The target is a Ferritin/DPS domain-containing protein from Alphaproteobacteria.

Target sequence: MAIEALDIKKPDFTTRNGISEDDRRKIADALGIVLADTYMLFIKTQGVHWNVTGPTFMGVHKLTEEQYENMYEAIDELAERIRALGHKAPASYTKYGELSSINDKDEERSVGQMLTMLIADHETAVLNMRAATEWCEEKSDYVTADMLTERMSWHEQAVWMLKSLASEK

Starting minibinder sequence: GAKMTDETLLGKIAAVRLLNKLSNIELELDDLLDGTDSAPDREEIRAAKERVKELKNEIERKYFGITFEDVRNQ

Structure prediction before any mutation:
Amino acid sequence: MAIEALDIKKPDFTTRNGISEDDRRKIADALGIVLADTYMLFIKTQGVHWNVTGPTFMGVHKLTEEQYENMYEAIDELAERIRALGHKAPASYTKYGELSSINDKDEERSVGQMLTMLIADHETAVLNMRAATEWCEEKSDYVTADMLTERMSWHEQAVWMLKSLASEK
Amino acid sequence: GAKMTDETLLGKIAAVRLLNKLSNIELELDDLLDGTDSAPDREEIRAAKERVKELKNEIERKYFGITFEDVRNQ
């Protein structure tokens, strides 16, 4: 008795890209963490954009807008790479909270503390991206490694900009 | 010292999660410092922050770039 007639909607998302299915799964899991970090940082950056006050308002307000807009676009690119590797992208706030290394505490903070928080969270994202990049290169996923390298570059520049605003005197 | 692990990716991810938690503890210590007037108590809080920073540096060195961490930190 053949089971094929009953199991006709198991889409074949495998791809012949020179990377094993086991490696694709592990890469997709690492990208899921990067995606969650990026989403958490996106939300926290919007929060700073909305809530900042004081003499540095215009600089912080404008910079954080540019930063969350970049991350908004990056979220889609990361999720679609997970799909291209043959796996579902995580797609709920609860899952992002579980996957991310970034703390999602929403507490009242001074501008200096807001900027320090964002800097630490960008650095968190970069470290996870660096670990994922090393993994991708070890598994010959140079496409994903290249994407993550571009993300790390952007986040490191974002840190420099935020540190420059956090400077006093 | 330097350690080689078979699952270095998972170890690095766990280390990053710990580093982020430590950064949030530094923020909490800043809040506590802002609410503390006593000079001896403020000094204890600053010392605690410095120990957290030292622990973060040790974790980062161990998991993310120990071989070049003598002159340039960036």

Nothing here was measured in an experiment: the structures and the effects on binding are all computational predictions.

The first mutant, L27D, ranks far worse than the starting design. L27 sits on the binder's first helix, where it rests against the target's Q113, T116 and M117. With aspartate there, the binder can no longer be placed on the target with confidence. A short, charged side chain is probably a poor substitute for leucine beside a methionine, since it must shed water without gaining a good partner. The start remains the incumbent, the best design so far.

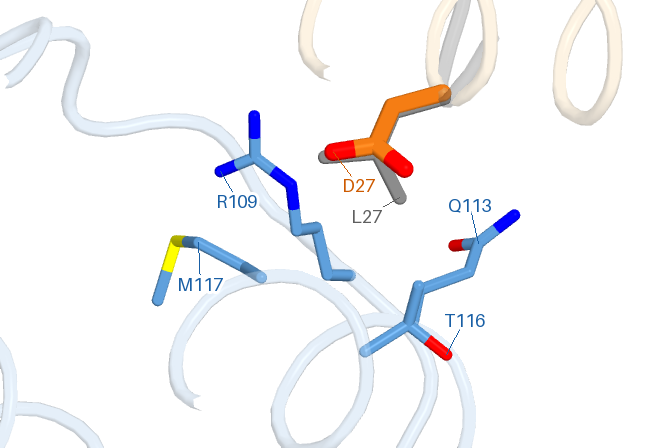
L27D laid onto the earlier design's pose, with the old side chain in gray, the new one in orange and target residues R109, Q113, T116 and M117 in blue. Dashes in these pictures mark polar contacts in a single prediction; the text goes by what most predictions agree on, which may be fewer bonds.

R17H, also on the first helix, is predicted to diminish binding sharply. The arginine donates hydrogen bonds to the backbone of the target's L99 and S100 and lies against S101, where a helix gives way to a loop. The histidine mutant has no reliable bound arrangement. Histidine is shorter and mostly neutral, so it plausibly cannot reach and hold that backbone as arginine does.

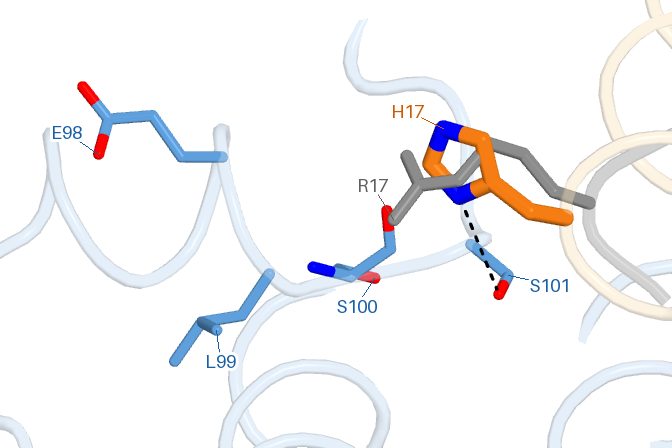
R17H beside target residues E98, L99, S100 and S101.

With V16I, the modelled interaction gets much weaker. This first-helix valine nestles against T124, L127 and N128 on a target helix. Isoleucine keeps the hydrophobic character and adds only one carbon, yet the binder's placement becomes uncertain. That suggests a close fit with very little room to spare.

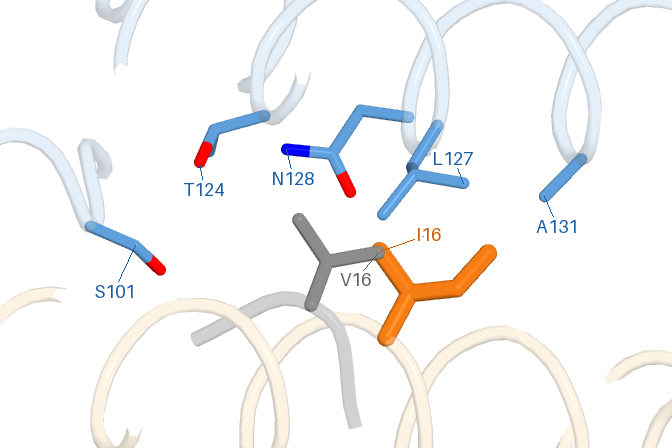
V16I among target residues S101, T124, L127, N128 and A131.

The N20R mutant ranks far below the incumbent. A helical turn from V16, the binder's N20 forms hydrogen bonds with the target's D121, T124 and the backbone of N103, while leaning on S101 and T124. Arginine yields no dependable model of the complex. Its charge might seem to suit D121, but it is probably too long for a site where a compact amide links a target loop to a target helix.

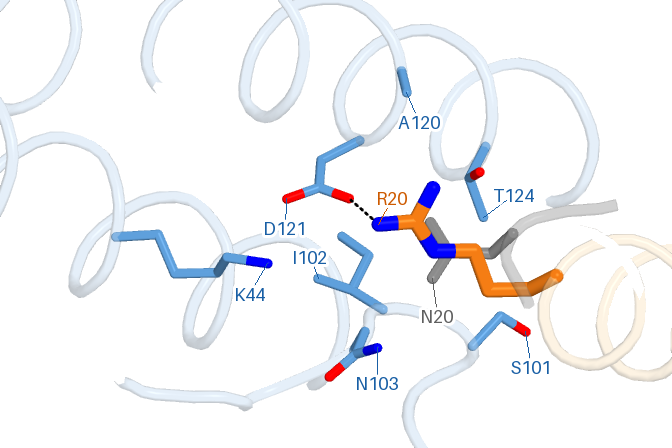
N20R with target residues K44, S101, I102, N103, A120, D121 and T124.

N20Q ranks worse as well. Glutamine offers the same amide as asparagine, one carbon farther from the backbone, but the predicted complex is too uncertain to show whether the bonds to the target's N103, D121 and T124 survive. Hydrogen bonds are sensitive to distance and angle, so the amide's exact position likely matters here.

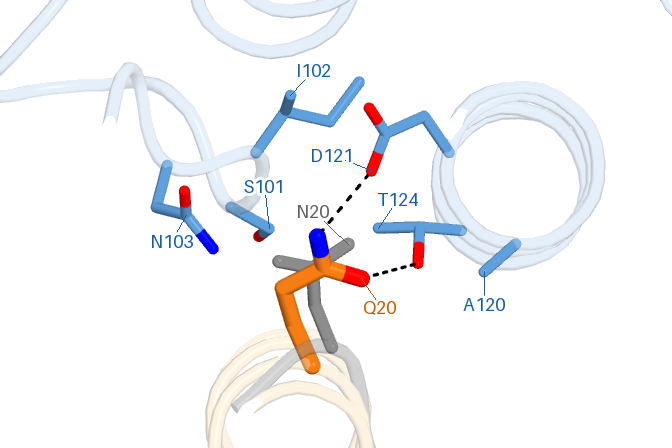
N20Q with target residues S101, I102, N103, A120, D121 and T124.

Predicted binding falls steeply with V16K. Valine's snug seat on the target's T124, L127 and N128 gives way to a complex that cannot be modelled confidently. Lysine brings both length and charge to a packed spot. Since uncharged isoleucine also fares badly, size and shape are the simplest shared explanation, with charge a possible further cost.

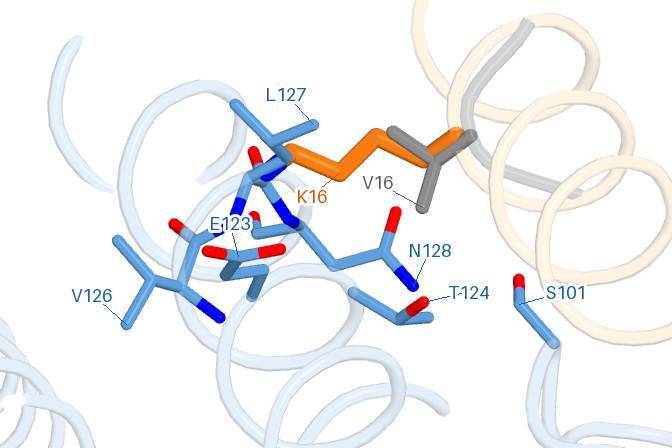
V16K laid onto the earlier design's pose, near target residues including T124, L127 and N128.

L27Y makes the modelled interaction weaker. Leucine covers the target's Q113, T116 and M117, whereas the tyrosine mutant finds no convincing position on the target. Together with the aspartate result, this points to a patch that prefers a medium-sized aliphatic side chain to either a charge or a broad, rigid ring. The starting design is still the incumbent.

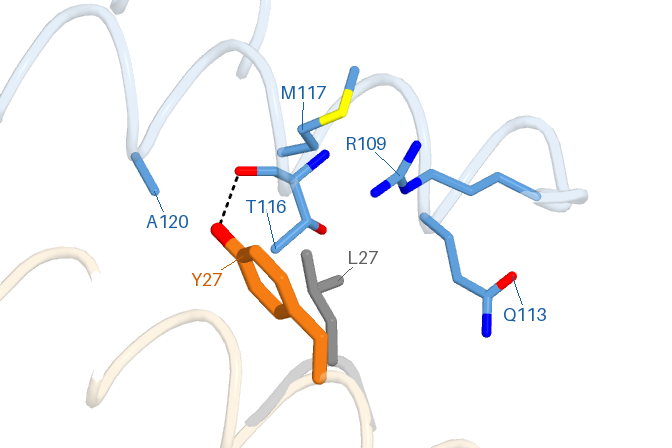
L27Y beside target residues R109, Q113, T116, M117 and A120.

D31A, farther along the first helix, is predicted to boost binding greatly. The aspartate makes a hydrogen bond to the target's Q113, but it also sits near the target's E107, another negative charge. Alanine gives up the bond and only grazes Q113. Relief from repulsion appears to outweigh that loss, a reminder that a residue can form a hydrogen bond and still be a liability. This mutant becomes the incumbent.

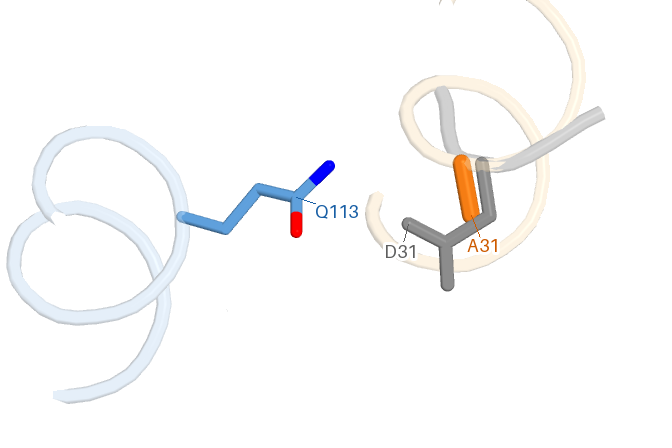
D31A next to target residue Q113.

Against that new incumbent, S23M ranks worse. The serine, on the first helix, only brushes the target's A120. Methionine settles against A120, but the binder's L27 loses its contact with the target's Q113. The larger side chain may gain its own contact by nudging a neighbor out of place, and serine stays.

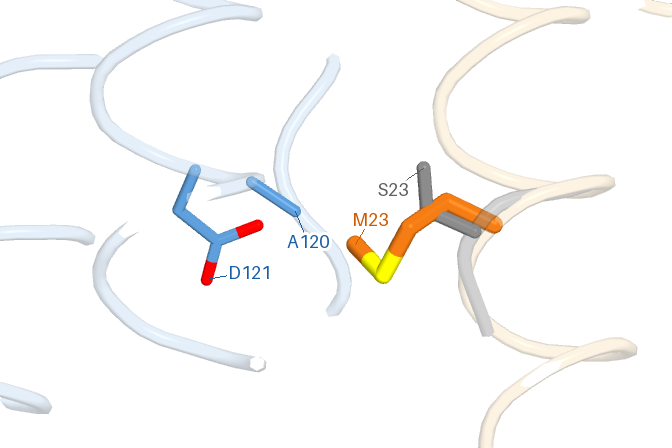
S23M facing target residues A120 and D121.

The modelled interaction becomes much weaker with R17M. In the incumbent, arginine hydrogen-bonds to the backbone of the target's E98, L99 and S100. Methionine keeps only the packing against S101. Elsewhere, the binder's M4, D6 and L27 lose their contacts with the target's A131, W135 and Q113, respectively, although D6 gains packing against the target's K26. Read alongside R17H, this suggests that position 17 needs both reach and hydrogen-bond donors.

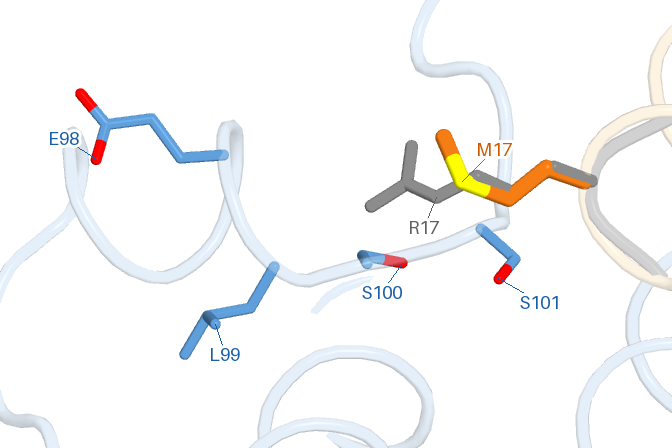
R17M beside target residues E98, L99, S100 and S101.

D6E, near the start of the first helix, ranks better. Both aspartate and glutamate form a salt bridge with the target's K26 and lie against its W135, so the contacts alone do not explain the gain. The extra carbon may let the same interactions form with less strain. E6 joins A31 in the incumbent.

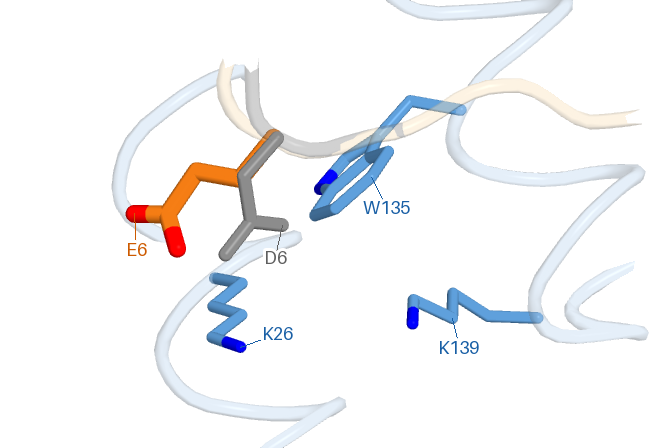
D6E with target residues K26, W135 and K139.

The same swap on the third helix, D70E, is predicted to diminish binding. Neither residue makes lasting contact with the target, so the interface offers no explanation. An effect on the binder's own structure is possible, but that is a guess. The incumbent keeps D70.

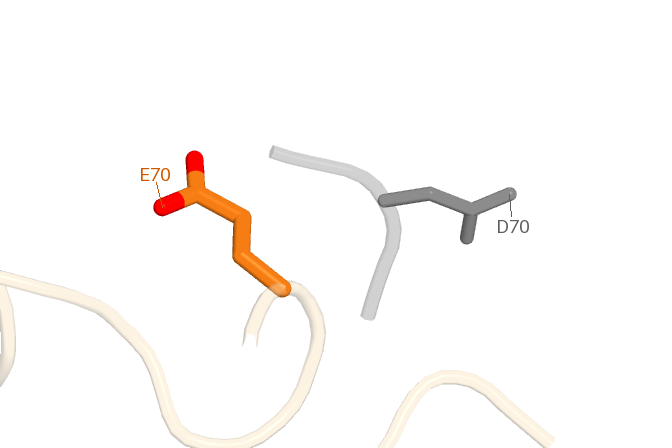
D70E, with no target residue close enough to be drawn.

N20H ranks worse than the incumbent. Histidine retains hydrogen bonds to the target's T124 and N103 backbone and adds contact with N103, but loses asparagine's bond to D121. Nearby, the binder's N24 trades packing against N103 for a hydrogen bond, and its L27 slips off the target's Q113. Arginine, glutamine and histidine are all larger than asparagine, which seems to have the size this polar site accommodates best.

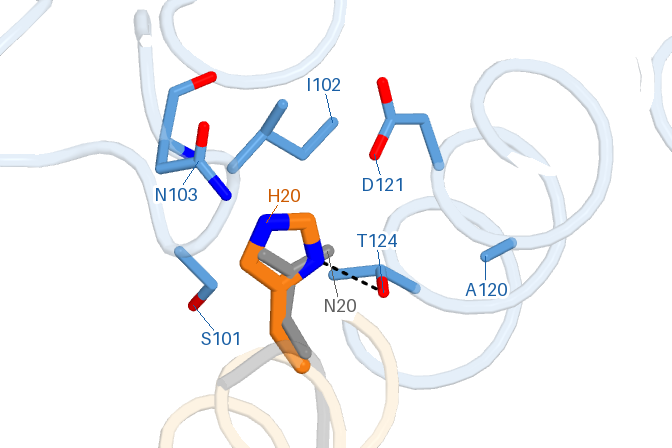
N20H among target residues S101, I102, N103, A120, D121 and T124.

K3Y leaves predicted binding essentially unchanged. In the loop before the first helix, lysine rests against the target's E138, while tyrosine hardly reaches it. That contact apparently contributes little, as might be expected so near the end of a chain. The edit is not carried forward.

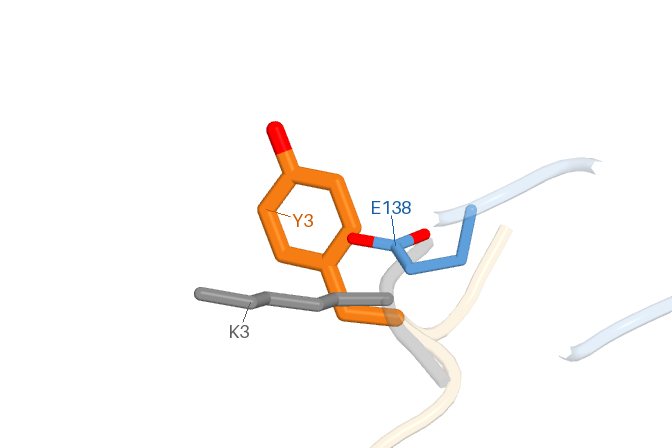
K3Y next to target residue E138.

With R72Y, the modelled interaction gets stronger. The arginine, on the third helix, has no consistent partner on the target. Tyrosine lies against the target's E123, V159 and K163 and forms a hydrogen bond with E123. The binder's F68 also comes into contact with the target's E123, V126 and L127. A ring tipped with a hydroxyl suits such a mixed polar and nonpolar surface, and it seems to draw the third helix into the interface. The incumbent takes on Y72.

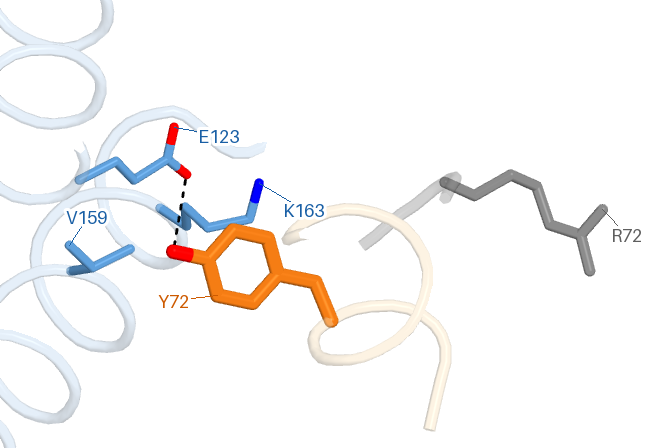
R72Y, with the old binder laid onto the new pose, beside target residues E123, V159 and K163.

A31Y is predicted to weaken binding. Tyrosine, like alanine, only skims the target's Q113, so its bulk adds no real packing. Meanwhile, the binder's Y72 loses its hydrogen bond to the target's E123 and its packing against E123 and K163. A large group at position 31 may shift how the whole binder sits. Alanine is retained.

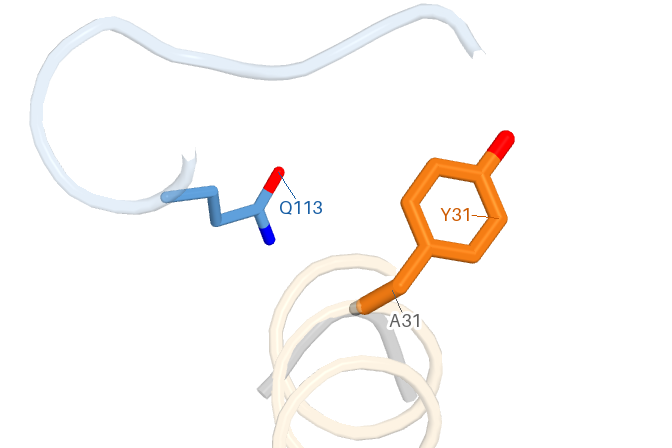
A31Y next to target residue Q113.

The E28D mutant ranks about level with the incumbent. In this comparison, the first-helix glutamate makes only glancing contact with the target's K105, and the aspartate sits near the target's negatively charged E107. That looks unfavorable, but the edit preserves the charge, which may be why little changes. E28 stays.

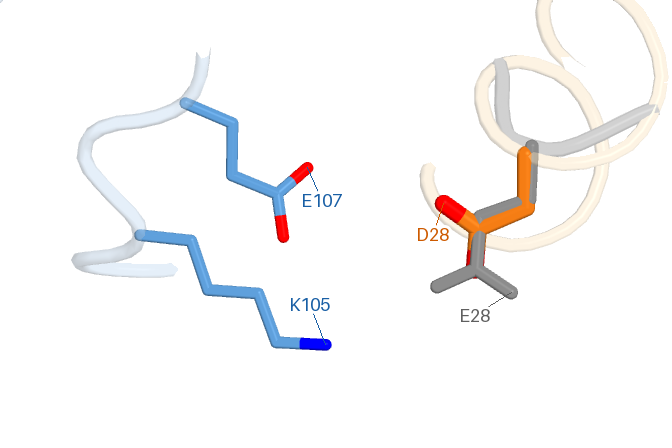
E28D with target residues K105 and E107.

I66F is predicted to boost binding. From the loop between the second and third helices, isoleucine makes no sustained contact with the target. Phenylalanine reaches the target's L127 and R130, though the binder's F68 gives up its contact with the target's V126. An aromatic ring can lie well against both leucine and arginine, which probably more than repays the loss. The edit is kept.

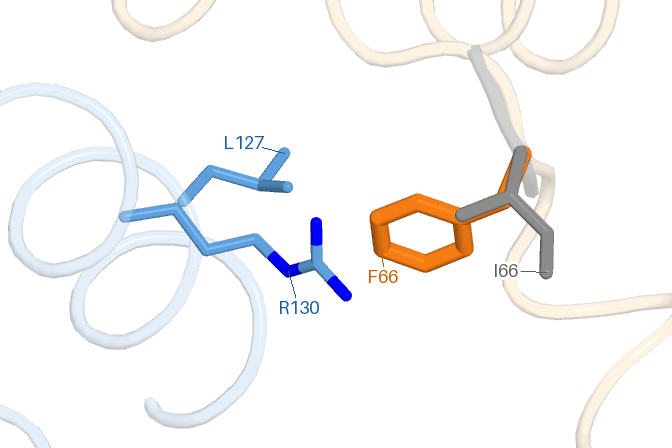
I66F beside target residues L127 and R130.

The best design overall carries D6E, D31A, I66F and R72Y. It ranks far better than the start, and its interface is predicted with confidence.

Final sequence: GAKMTEETLLGKIAAVRLLNKLSNIELELDALLDGTDSAPDREEIRAAKERVKELKNEIERKYFGFTFEDVYNQ

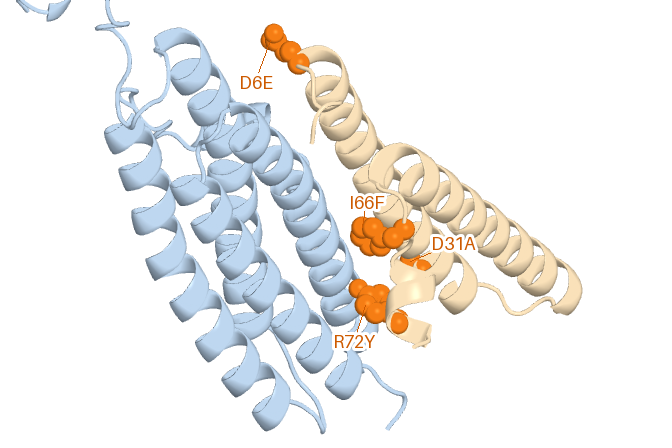
The whole final complex, with the target in pale blue, the binder in pale orange and the side chains that differ from the start as orange spheres.

For this target, the predictions favor a closely fitted first helix, carried by binder positions 16, 17, 20 and 27. They prefer a small valine at 16 against the target's T124, L127 and N128, and a long hydrogen-bond donor, arginine, at 17 for the target backbone from E98 to S100. A compact asparagine at 20 bridges the target's N103, D121 and T124, while an aliphatic leucine at 27 covers its Q113, T116 and M117. Every replacement tried at these positions ranks worse, even the conservative ones.

Around that core, the predictions favor glutamate at 6 beside the target's K26 and W135, a small neutral residue at 31, and aromatic rings that widen the interface: phenylalanine at 66 for the target's L127 and R130, and tyrosine at 72 for its E123, V159 and K163. They argue against extra bulk at 16, 20 and 23, against losing arginine's reach and donors at 17, and against either a negative charge or a large ring at 27 and 31.